Side-chain replacements in a minibinder against a nuclear transport factor 2 family protein

The target, from an unclassified Paraflavitalea, has the sequence MDNRKIITEFLDAFDKNDLEGILSHIAEDASWDILNDQKIVGKEALRKFFYDNQNMKVVSATREHFIVDGDRASVGGEAICKNMDSGDEYDMYYCDVYGLKNGKINNMVTYTINKKK

The starting binder, 93 residues long, is SDRRRSASGSGAQLAARAIAAYFGSNSEKRRIVREVVREHGGDPEAVERALRAEARRLHRRAEEKIGMPPTEESVERSVRDLRRIAREIAAEQ

The predicted pose of the binder on its target:
């Protein structure tokens, strides 16, 4: 299984705002740890979370790194995101870390640093 | 130097959705508005004050979690969003 291809397809589904496509790459028992604060466990909880927050759009982003080593991967860089309902913009550094198992993403960790104060 | 396109296939979408949750998810905001209207629905000024208080609470939570201090303009945008949701809920009835 080519884990770089899996992560690429997962991220491409975000570009298309294809939430079921995103979820198709996620294991049933997957977890997402957000800034060591909030942990979402299970594909159905992740489905609810993604649909409930789909108003966030990436305005611009870079991939300063895209590293795959076996069943682990990390993608990170800079991003500007916009809440399309409020118009608020967020300028950040980001780093996402993935674990894969049996061709599915089974854990994700997201780190961000807000560039503006 | 970046060889990949803006907005394309980036992990920033996970980060963006994470950030949005601290300002209130769509279901959280609807829950807030339903409760405000239920508690204060016969008094438009009380509804307005309550929605503004909730907008400020969400912004204080975001400041605590991700370091984004509220401004009067960002709070006003959140109040407008909560008012829009209130109108949507009223139209559903």
């Amino acid at each position: 299984m080519d884990n770089r291809k899996i992560i690429t397809e997962f991220l491409d589904a975000f570009d298309k705002n294809d939430l079921e496509g995103i979820l198709s790459h996620i294991a049933e028992d997957a977890s997402w740890d957000i800034l060591n604060d909030q942990k979402i466990v299970g594909k159905e909880a992740l489905r609810k979370f993604f649909y409930d927050n789909q108003n966030m759009k990436v305005v611009s982003a870079t991939r300063e790194h895209f590293i795959v080593d076996g069943d682990r991967a990390s993608v990170g860089g800079e991003a500007i995101c916009k809440n399309m309902d409020s118009g608020d913009e967020y300028d950040m550094y980001y780093c996402d870390v993935y674990g894969l198992k049996n061709g599915k993403i089974n854990n994700m960790v997201t780190y961000t640093i807000n560039k503006k104060k | 130097s970046d060889r990949r396109r803006s907005a394309s296939g980036s992990g920033a979408q996970l980060a963006a959705r994470a950030i949005a949750a601290y300002f209130g998810s769509n279901s959280e905001k609807r829950r807030i508005v339903r409760e405000v209207v239920r508690e204060h629905g016969g008094d438009p000024e009380a509804v307005e004050r309550a929605l503004r208080a909730e907008a400020r609470r969400l912004h204080r939570r975001a400041e605590e979690k991700i370091g984004m201090p509220p401004t009067e303009e960002s709070v006003e945008r959140s109040v407008r969003d909560l008012r829009r949701i209130a109108r949507e809920i009223a139209a559903e009835q």

The binder's first helix lies against a largely nonpolar target surface that includes F14, W32, I34, F50, M56, Y90 and Y94. Other binder segments reach the target's acidic D37, D52 and D88. All structures and binding outcomes here are predictions, with no measurements behind them. Each variant is built on the baseline, the best design so far, which changes only when a variant improves on it.

The first replacement is R77Y, in binder helix 4, where arginine forms a salt bridge with target D88. Predicted engagement is reduced relative to the baseline. No reliable bound structure emerges, perhaps because neutral tyrosine cannot supply the charge pairing.

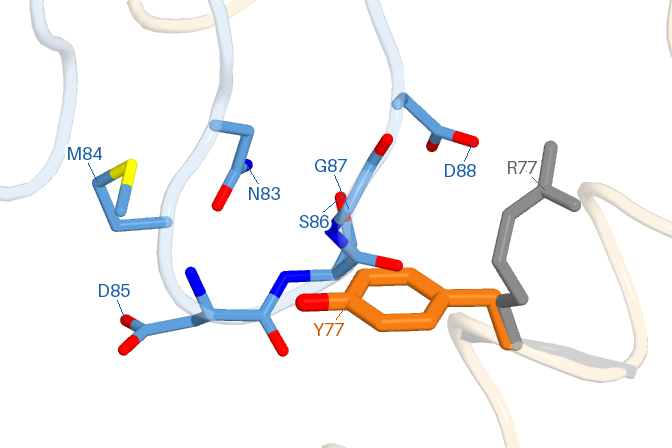
R77Y overlaid on the baseline pose near target S86, G87 and D88, with the old side chain gray, the new one orange and target residues blue. These views use one predicted model apiece and draw its polar contacts as dashes; some don't hold up in repeat predictions, and the text doesn't count them.

S25Q changes a binder loop serine that touches and hydrogen-bonds to target D52. It lowers predicted affinity and leaves the binding mode uncertain. Glutamine can also donate hydrogen bonds, but may be too long for this spot.

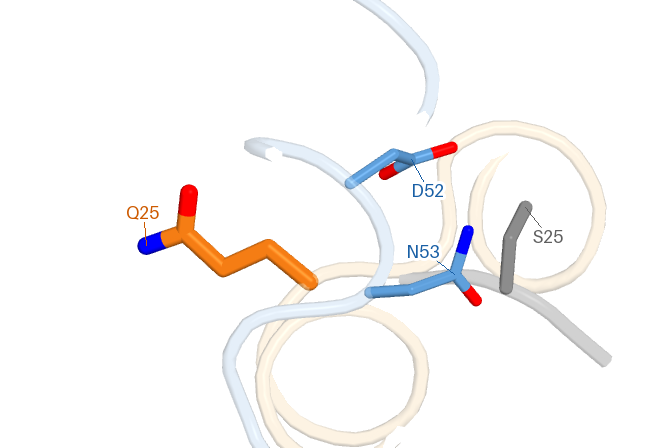
S25Q overlaid on the baseline pose beside target D52 and N53.

In binder helix 3, K65E replaces a lysine salt-bridged to target D37. Predicted binding goes down. The complex is poorly defined, plausibly because an attraction to the aspartate becomes a repulsion.

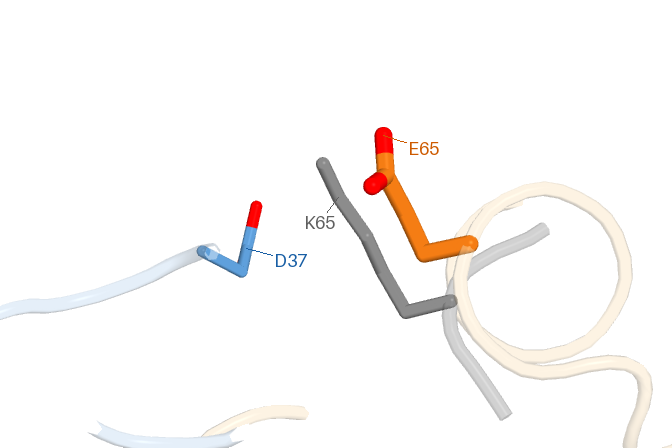
K65E overlaid on the baseline pose beside target D37.

The next variant combines R17Q, A18I and E28R. Binder R17 hydrogen-bonds to target N17 and the backbone of F50 and N53, binder A18 rests on target W32 and I34, and binder E28 has no persistent partner. Modelled engagement falls, with no dependable placement. Isoleucine may crowd the tryptophan, although the effects cannot be separated.

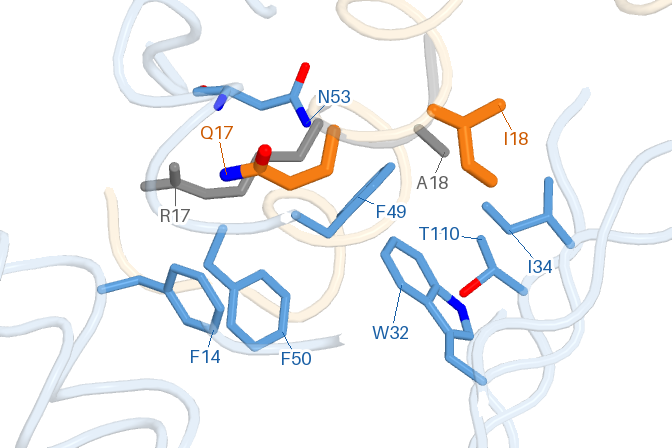
R17Q and A18I with target F14, W32, I34, F50 and N53.

L14K, A16R and A21N all alter helix 1. Binder L14 nestles among target F14, W32, F50, D96, Y98 and M108, while A16 meets target M56 and C81, and A21 meets target F49. The set lowers expected affinity and yields no convincing complex. Burying charged and polar groups against mostly nonpolar partners is probably costly.

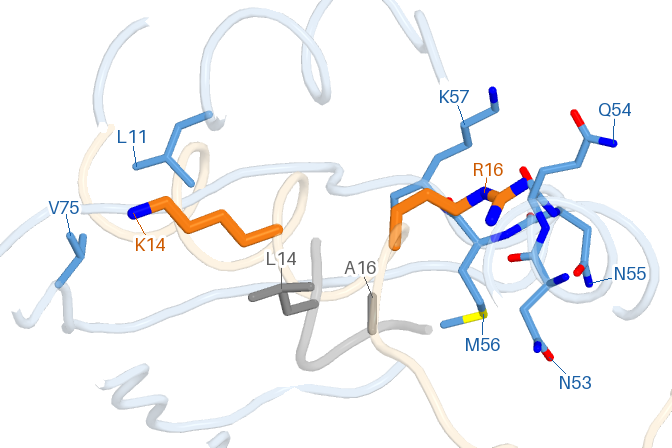
L14K and A16R overlaid on the baseline pose near target L11, N53, M56 and V75.

A21T, F23L and G67H come next. Binder A21 contacts target F49, F23 lies against target Y90, and G67 grazes target N114. Predicted binding goes up, and this variant becomes the baseline. Binder T21 adds a hydrogen bond to target D37, while L23 and H67 keep their predecessors' partners. Elsewhere, binder R3 and R5 gain salt bridges to target E64 and E78, and some contacts fade. No single replacement can take the credit.

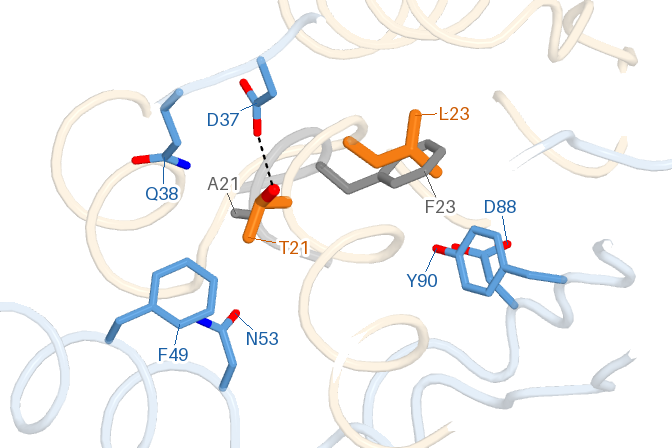
A21T and F23L with target D37, F49 and Y90.

R3K, K65E and R77H change binder residues that form salt bridges with target E64 and E78, D37, and D88, respectively. Computed engagement is greatly reduced, and the binder has no assured position. Reversing one charge and largely removing another probably suits these acidic partners poorly.

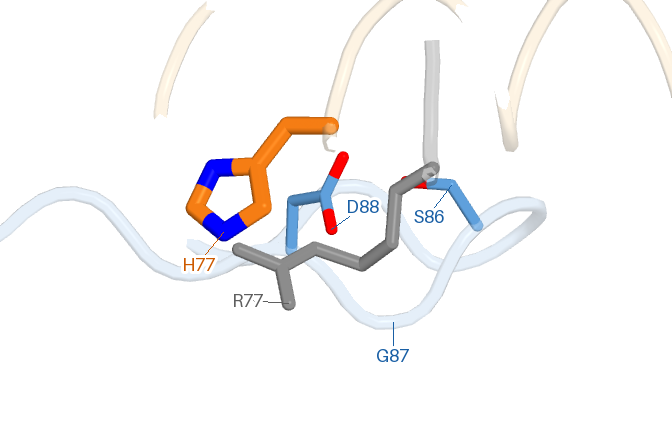
R77H with target S86, G87 and D88.

R3S, A18I and K65G replace the same R3 and K65, along with the binder alanine against target W32 and I34. They sharply lower predicted affinity. With no trustworthy structure to inspect, lost charge pairs and crowding at position 18 both remain possible causes.

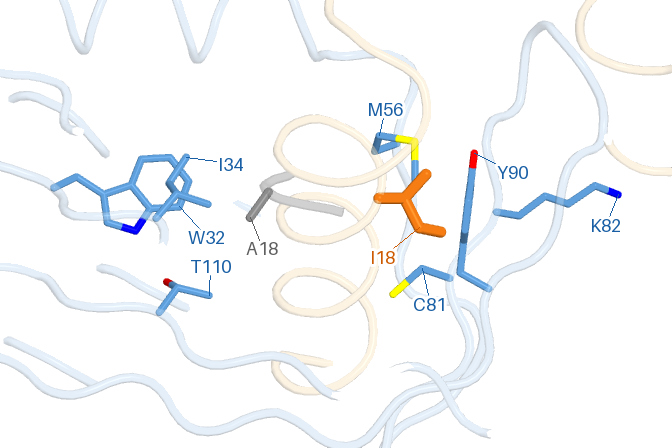
A18I overlaid on the baseline pose near target W32, I34 and T110.

V36L enlarges a residue in binder helix 2 that makes no lasting contact with the target. Predicted binding goes down steeply, and the docking becomes uncertain. Interface contacts do not explain this, though the binder's own packing might be disturbed.

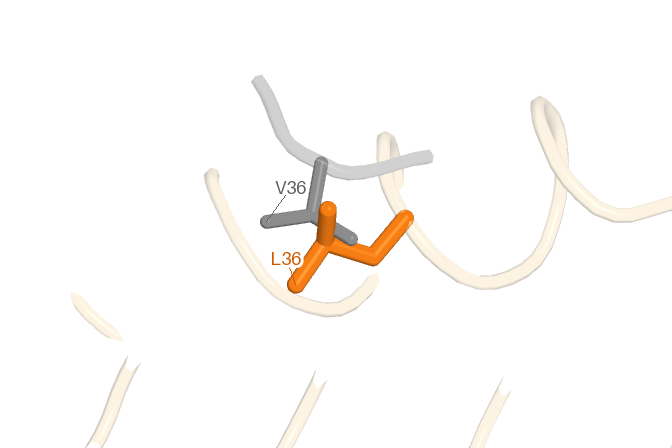
V36L, with no target residue near enough to be drawn.

Another variant carries L14I, N26M and E64D. Binder L14 occupies its pocket around target W32, N26 hydrogen-bonds to the backbone of target D52, and E64 brushes target N36. Expected engagement is far below the baseline, with no settled binding mode. Isoleucine branches nearer the backbone than leucine and may fit less well, while methionine lacks asparagine's hydrogen-bonding amide.

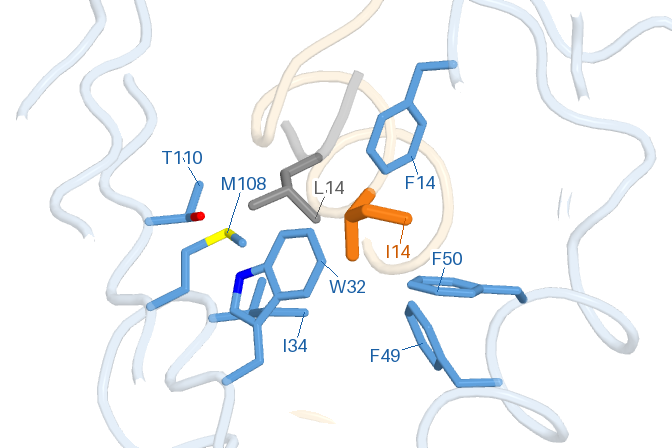
L14I with target F14, W32, F50 and M108.

A7Y, G9K and R77K follow. Binder A7 skims target V58 to S60, the backbone of G9 hydrogen-bonds to target D15 and R63, and R77 pairs with target D88. Modelled affinity drops greatly, and no reliable complex forms. Position 77 keeps its charge, so bulk in the close-lying loop is one candidate cause, though lysine may also substitute poorly for arginine.

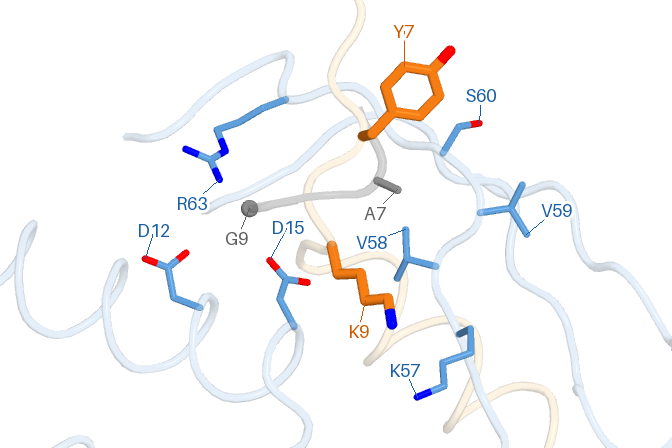
G9K and A7Y overlaid on the baseline pose near target D15, V58, S60 and R63.

R5T, A12K and L14I alter the pocket leucine and two other binder positions. R5 pairs with target E78 and hydrogen-bonds to S60, and A12 sits on target V58 and Y94. Predicted binding goes down markedly, leaving the placement in doubt. A lost salt bridge, a crowded lysine and a reshaped pocket residue could each contribute.

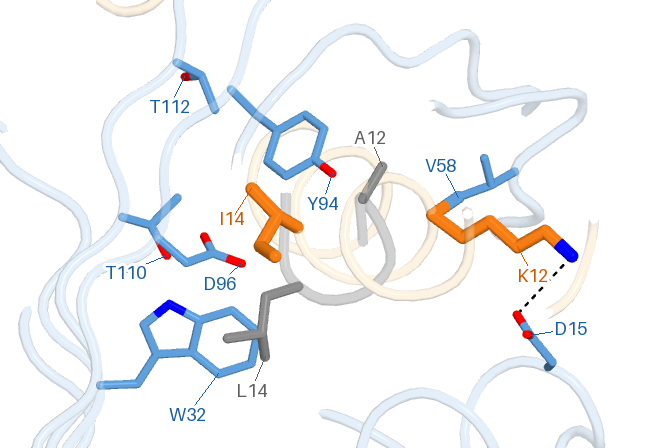
L14I and A12K with target W32, V58, Y94 and D96.

S6T, R17F and S74R are made together. In the baseline, binder S6 shares a backbone hydrogen bond with target A61, R17 leans on target F14, and S74 has no regular partner. Predicted engagement improves, making this the new baseline. Binder F17 packs among target F14, W32, F50 and N53, and R74 bonds to target D88 and the backbone of E89, while T6 only grazes target V59. An aromatic ring among aromatics and a new salt bridge are both plausible gains, but neither is tested alone.

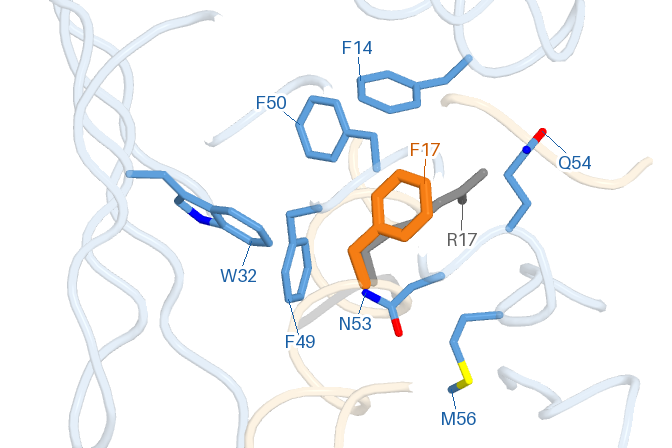
R17F with target F14, W32, F50 and N53.

The next replacements are S8A, L14A and I66F. Binder S8 lightly touches target D15 and V58, L14 fills its pocket, and I66 shares a backbone hydrogen bond with target N114. Together they greatly lower computed affinity. Binder A8 and F66 pack against target D15 and N114, respectively, but A14 no longer reaches target F14, F50, D96, Y98 or M108. An underfilled pocket is the likeliest explanation.

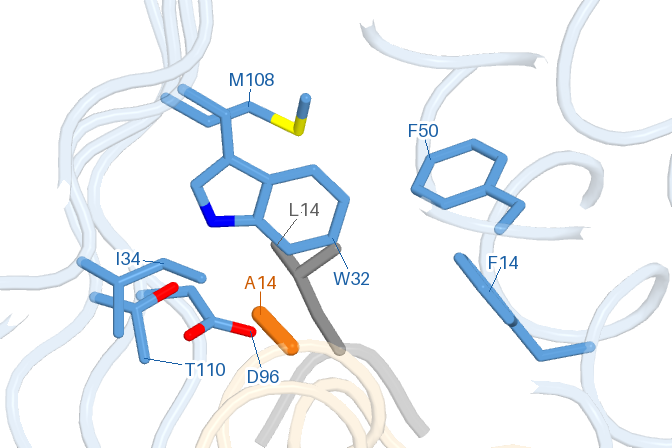
L14A with target F14, W32, I34, F50 and T110.

A15Y enlarges a helix 1 alanine that contacts target Y94. Predicted binding stays about the same, so the baseline stands. The tyrosine extends to target V58, A79, C81 and M92, but binder A12 loses its hold on target V58 and Y94. The ring seems to trade contacts with its neighbor for little net gain.

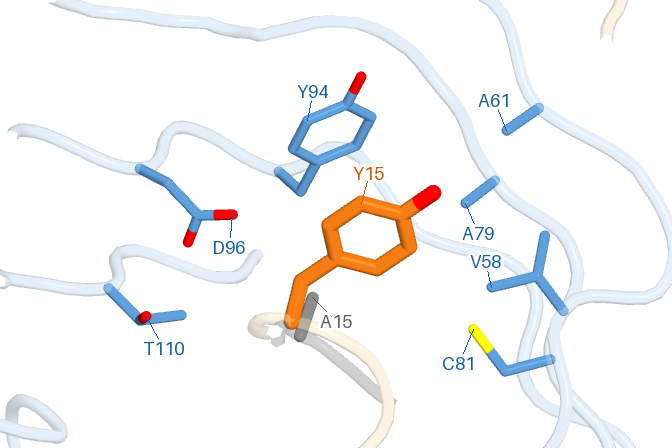
A15Y with target V58, A79, C81 and Y94.

R3K, L14P and R77E change a binder arginine now only skimming the target near E78, the pocket leucine, and an arginine lying against target G87 and D88. Modelled engagement is much reduced. Binder K3 has no steady partner, P14 loses target F50 and Y98, and E77 puts a negative charge beside target D88. Repulsion and proline's tendency to disrupt helices may both matter.

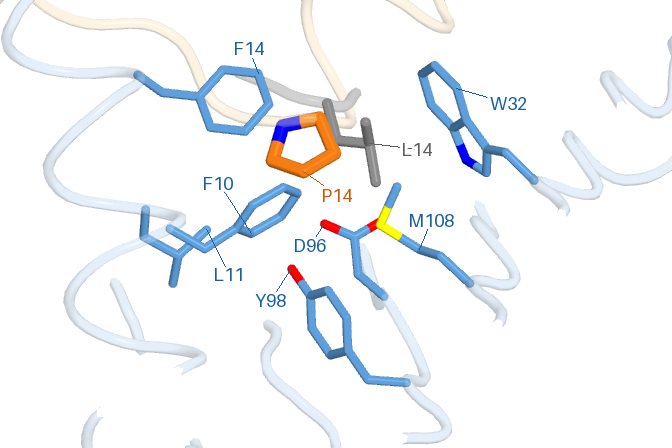
L14P with target F10, L11, F14, W32 and Y98.

T21A restores the starting residue where binder threonine touches target I34, Q38 and F49 and hydrogen-bonds to D37. It raises predicted affinity and is carried forward. Alanine keeps the I34 and F49 contacts, and binder I66 gains one with target T112. Alanine's small size and helix preference may outweigh the lost hydrogen bond, which suggests that A21T was a passenger in the earlier gain.

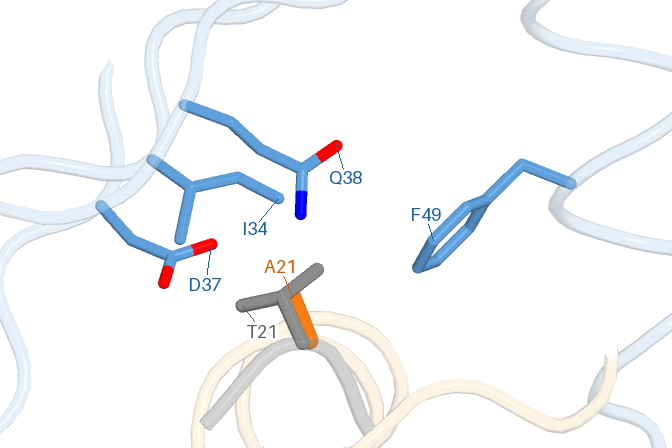
T21A with target I34, D37, Q38 and F49.

L14I, A15G and L23Y replace the pocket leucine and the binder residues against target Y94 and Y90. Expected binding goes down substantially. Binder Y23 retains target Y90, but I14 loses target F50, D96 and Y98, and G15 loses target Y94. Poorer filling probably contributes, and glycine may also loosen the helix.

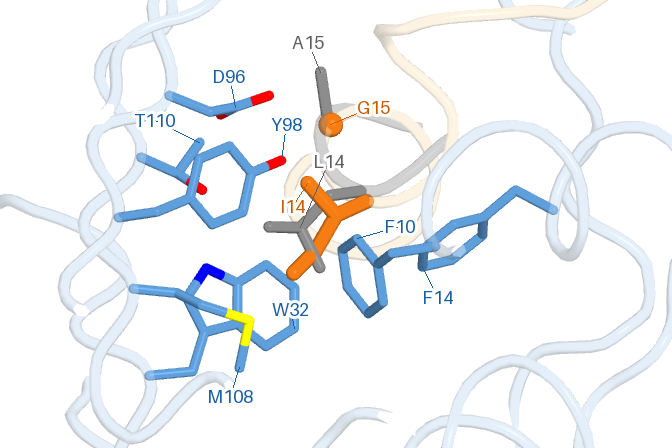
L14I and A15G with target F14, W32, D96, Y98 and M108.

Y22A trims a binder tyrosine that lies on target I34 and D37 and hydrogen-bonds to the backbone of L35. Predicted engagement is comparable to the baseline, which is kept. Binder A22 hydrogen-bonds to target D37 through its backbone, and contacts shift elsewhere. The ring appears dispensable despite its contacts.

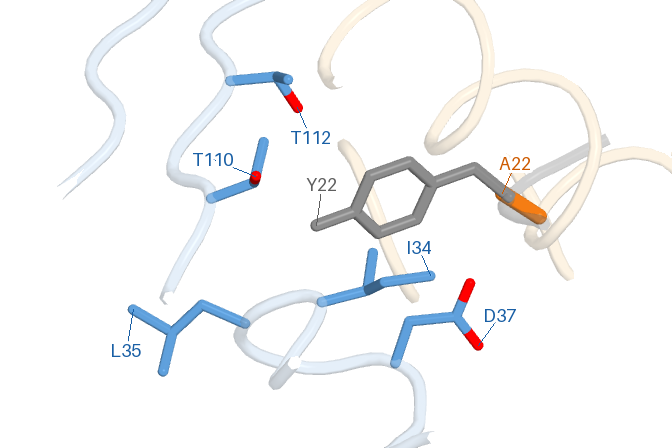
Y22A with target I34, L35 and D37.

The best design overall is the T21A variant, which differs from the start by S6T, R17F, F23L, G67H and S74R. It is predicted to bind far better, through a confidently modelled interface. Its sequence is SDRRRTASGSGAQLAAFAIAAYLGSNSEKRRIVREVVREHGGDPEAVERALRAEARRLHRRAEEKIHMPPTEERVERSVRDLRRIAREIAAEQ

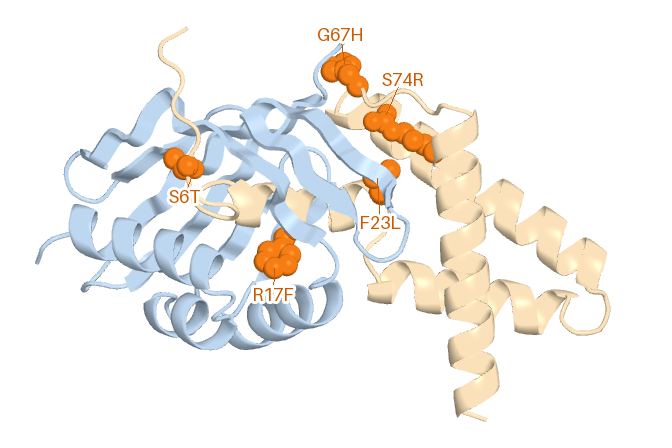
The final complex, with the target pale blue, the binder pale orange and side chains that differ from the start as orange spheres.

The predictions favor a helix with nonpolar side chains closely matched to the target's aromatic pocket. Binder position 14 is best left as leucine, against target W32, F50, Y98 and M108. Every variant that changes it fares worse, though each also carries other replacements. Phenylalanine at binder position 17 fits alongside it. Alanine is favored over threonine at 21 and is the cautious choice at 12, 16 and 18, whereas 15 and 22 tolerate either alanine or tyrosine.

Around this core, the predictions favor positive charge facing the target's acids: binder K65 at target D37, binder R74 and R77 at target D88, and binder R3 near target E64 and E78. They also favor serine over glutamine at binder position 25. They disfavor negative charge beside those acids, charged or helix-breaking residues in the pocket, and probably bulk at binder positions 7 and 9. Even binder V36, away from the interface, is best kept, since leucine there sharply lowers predicted binding.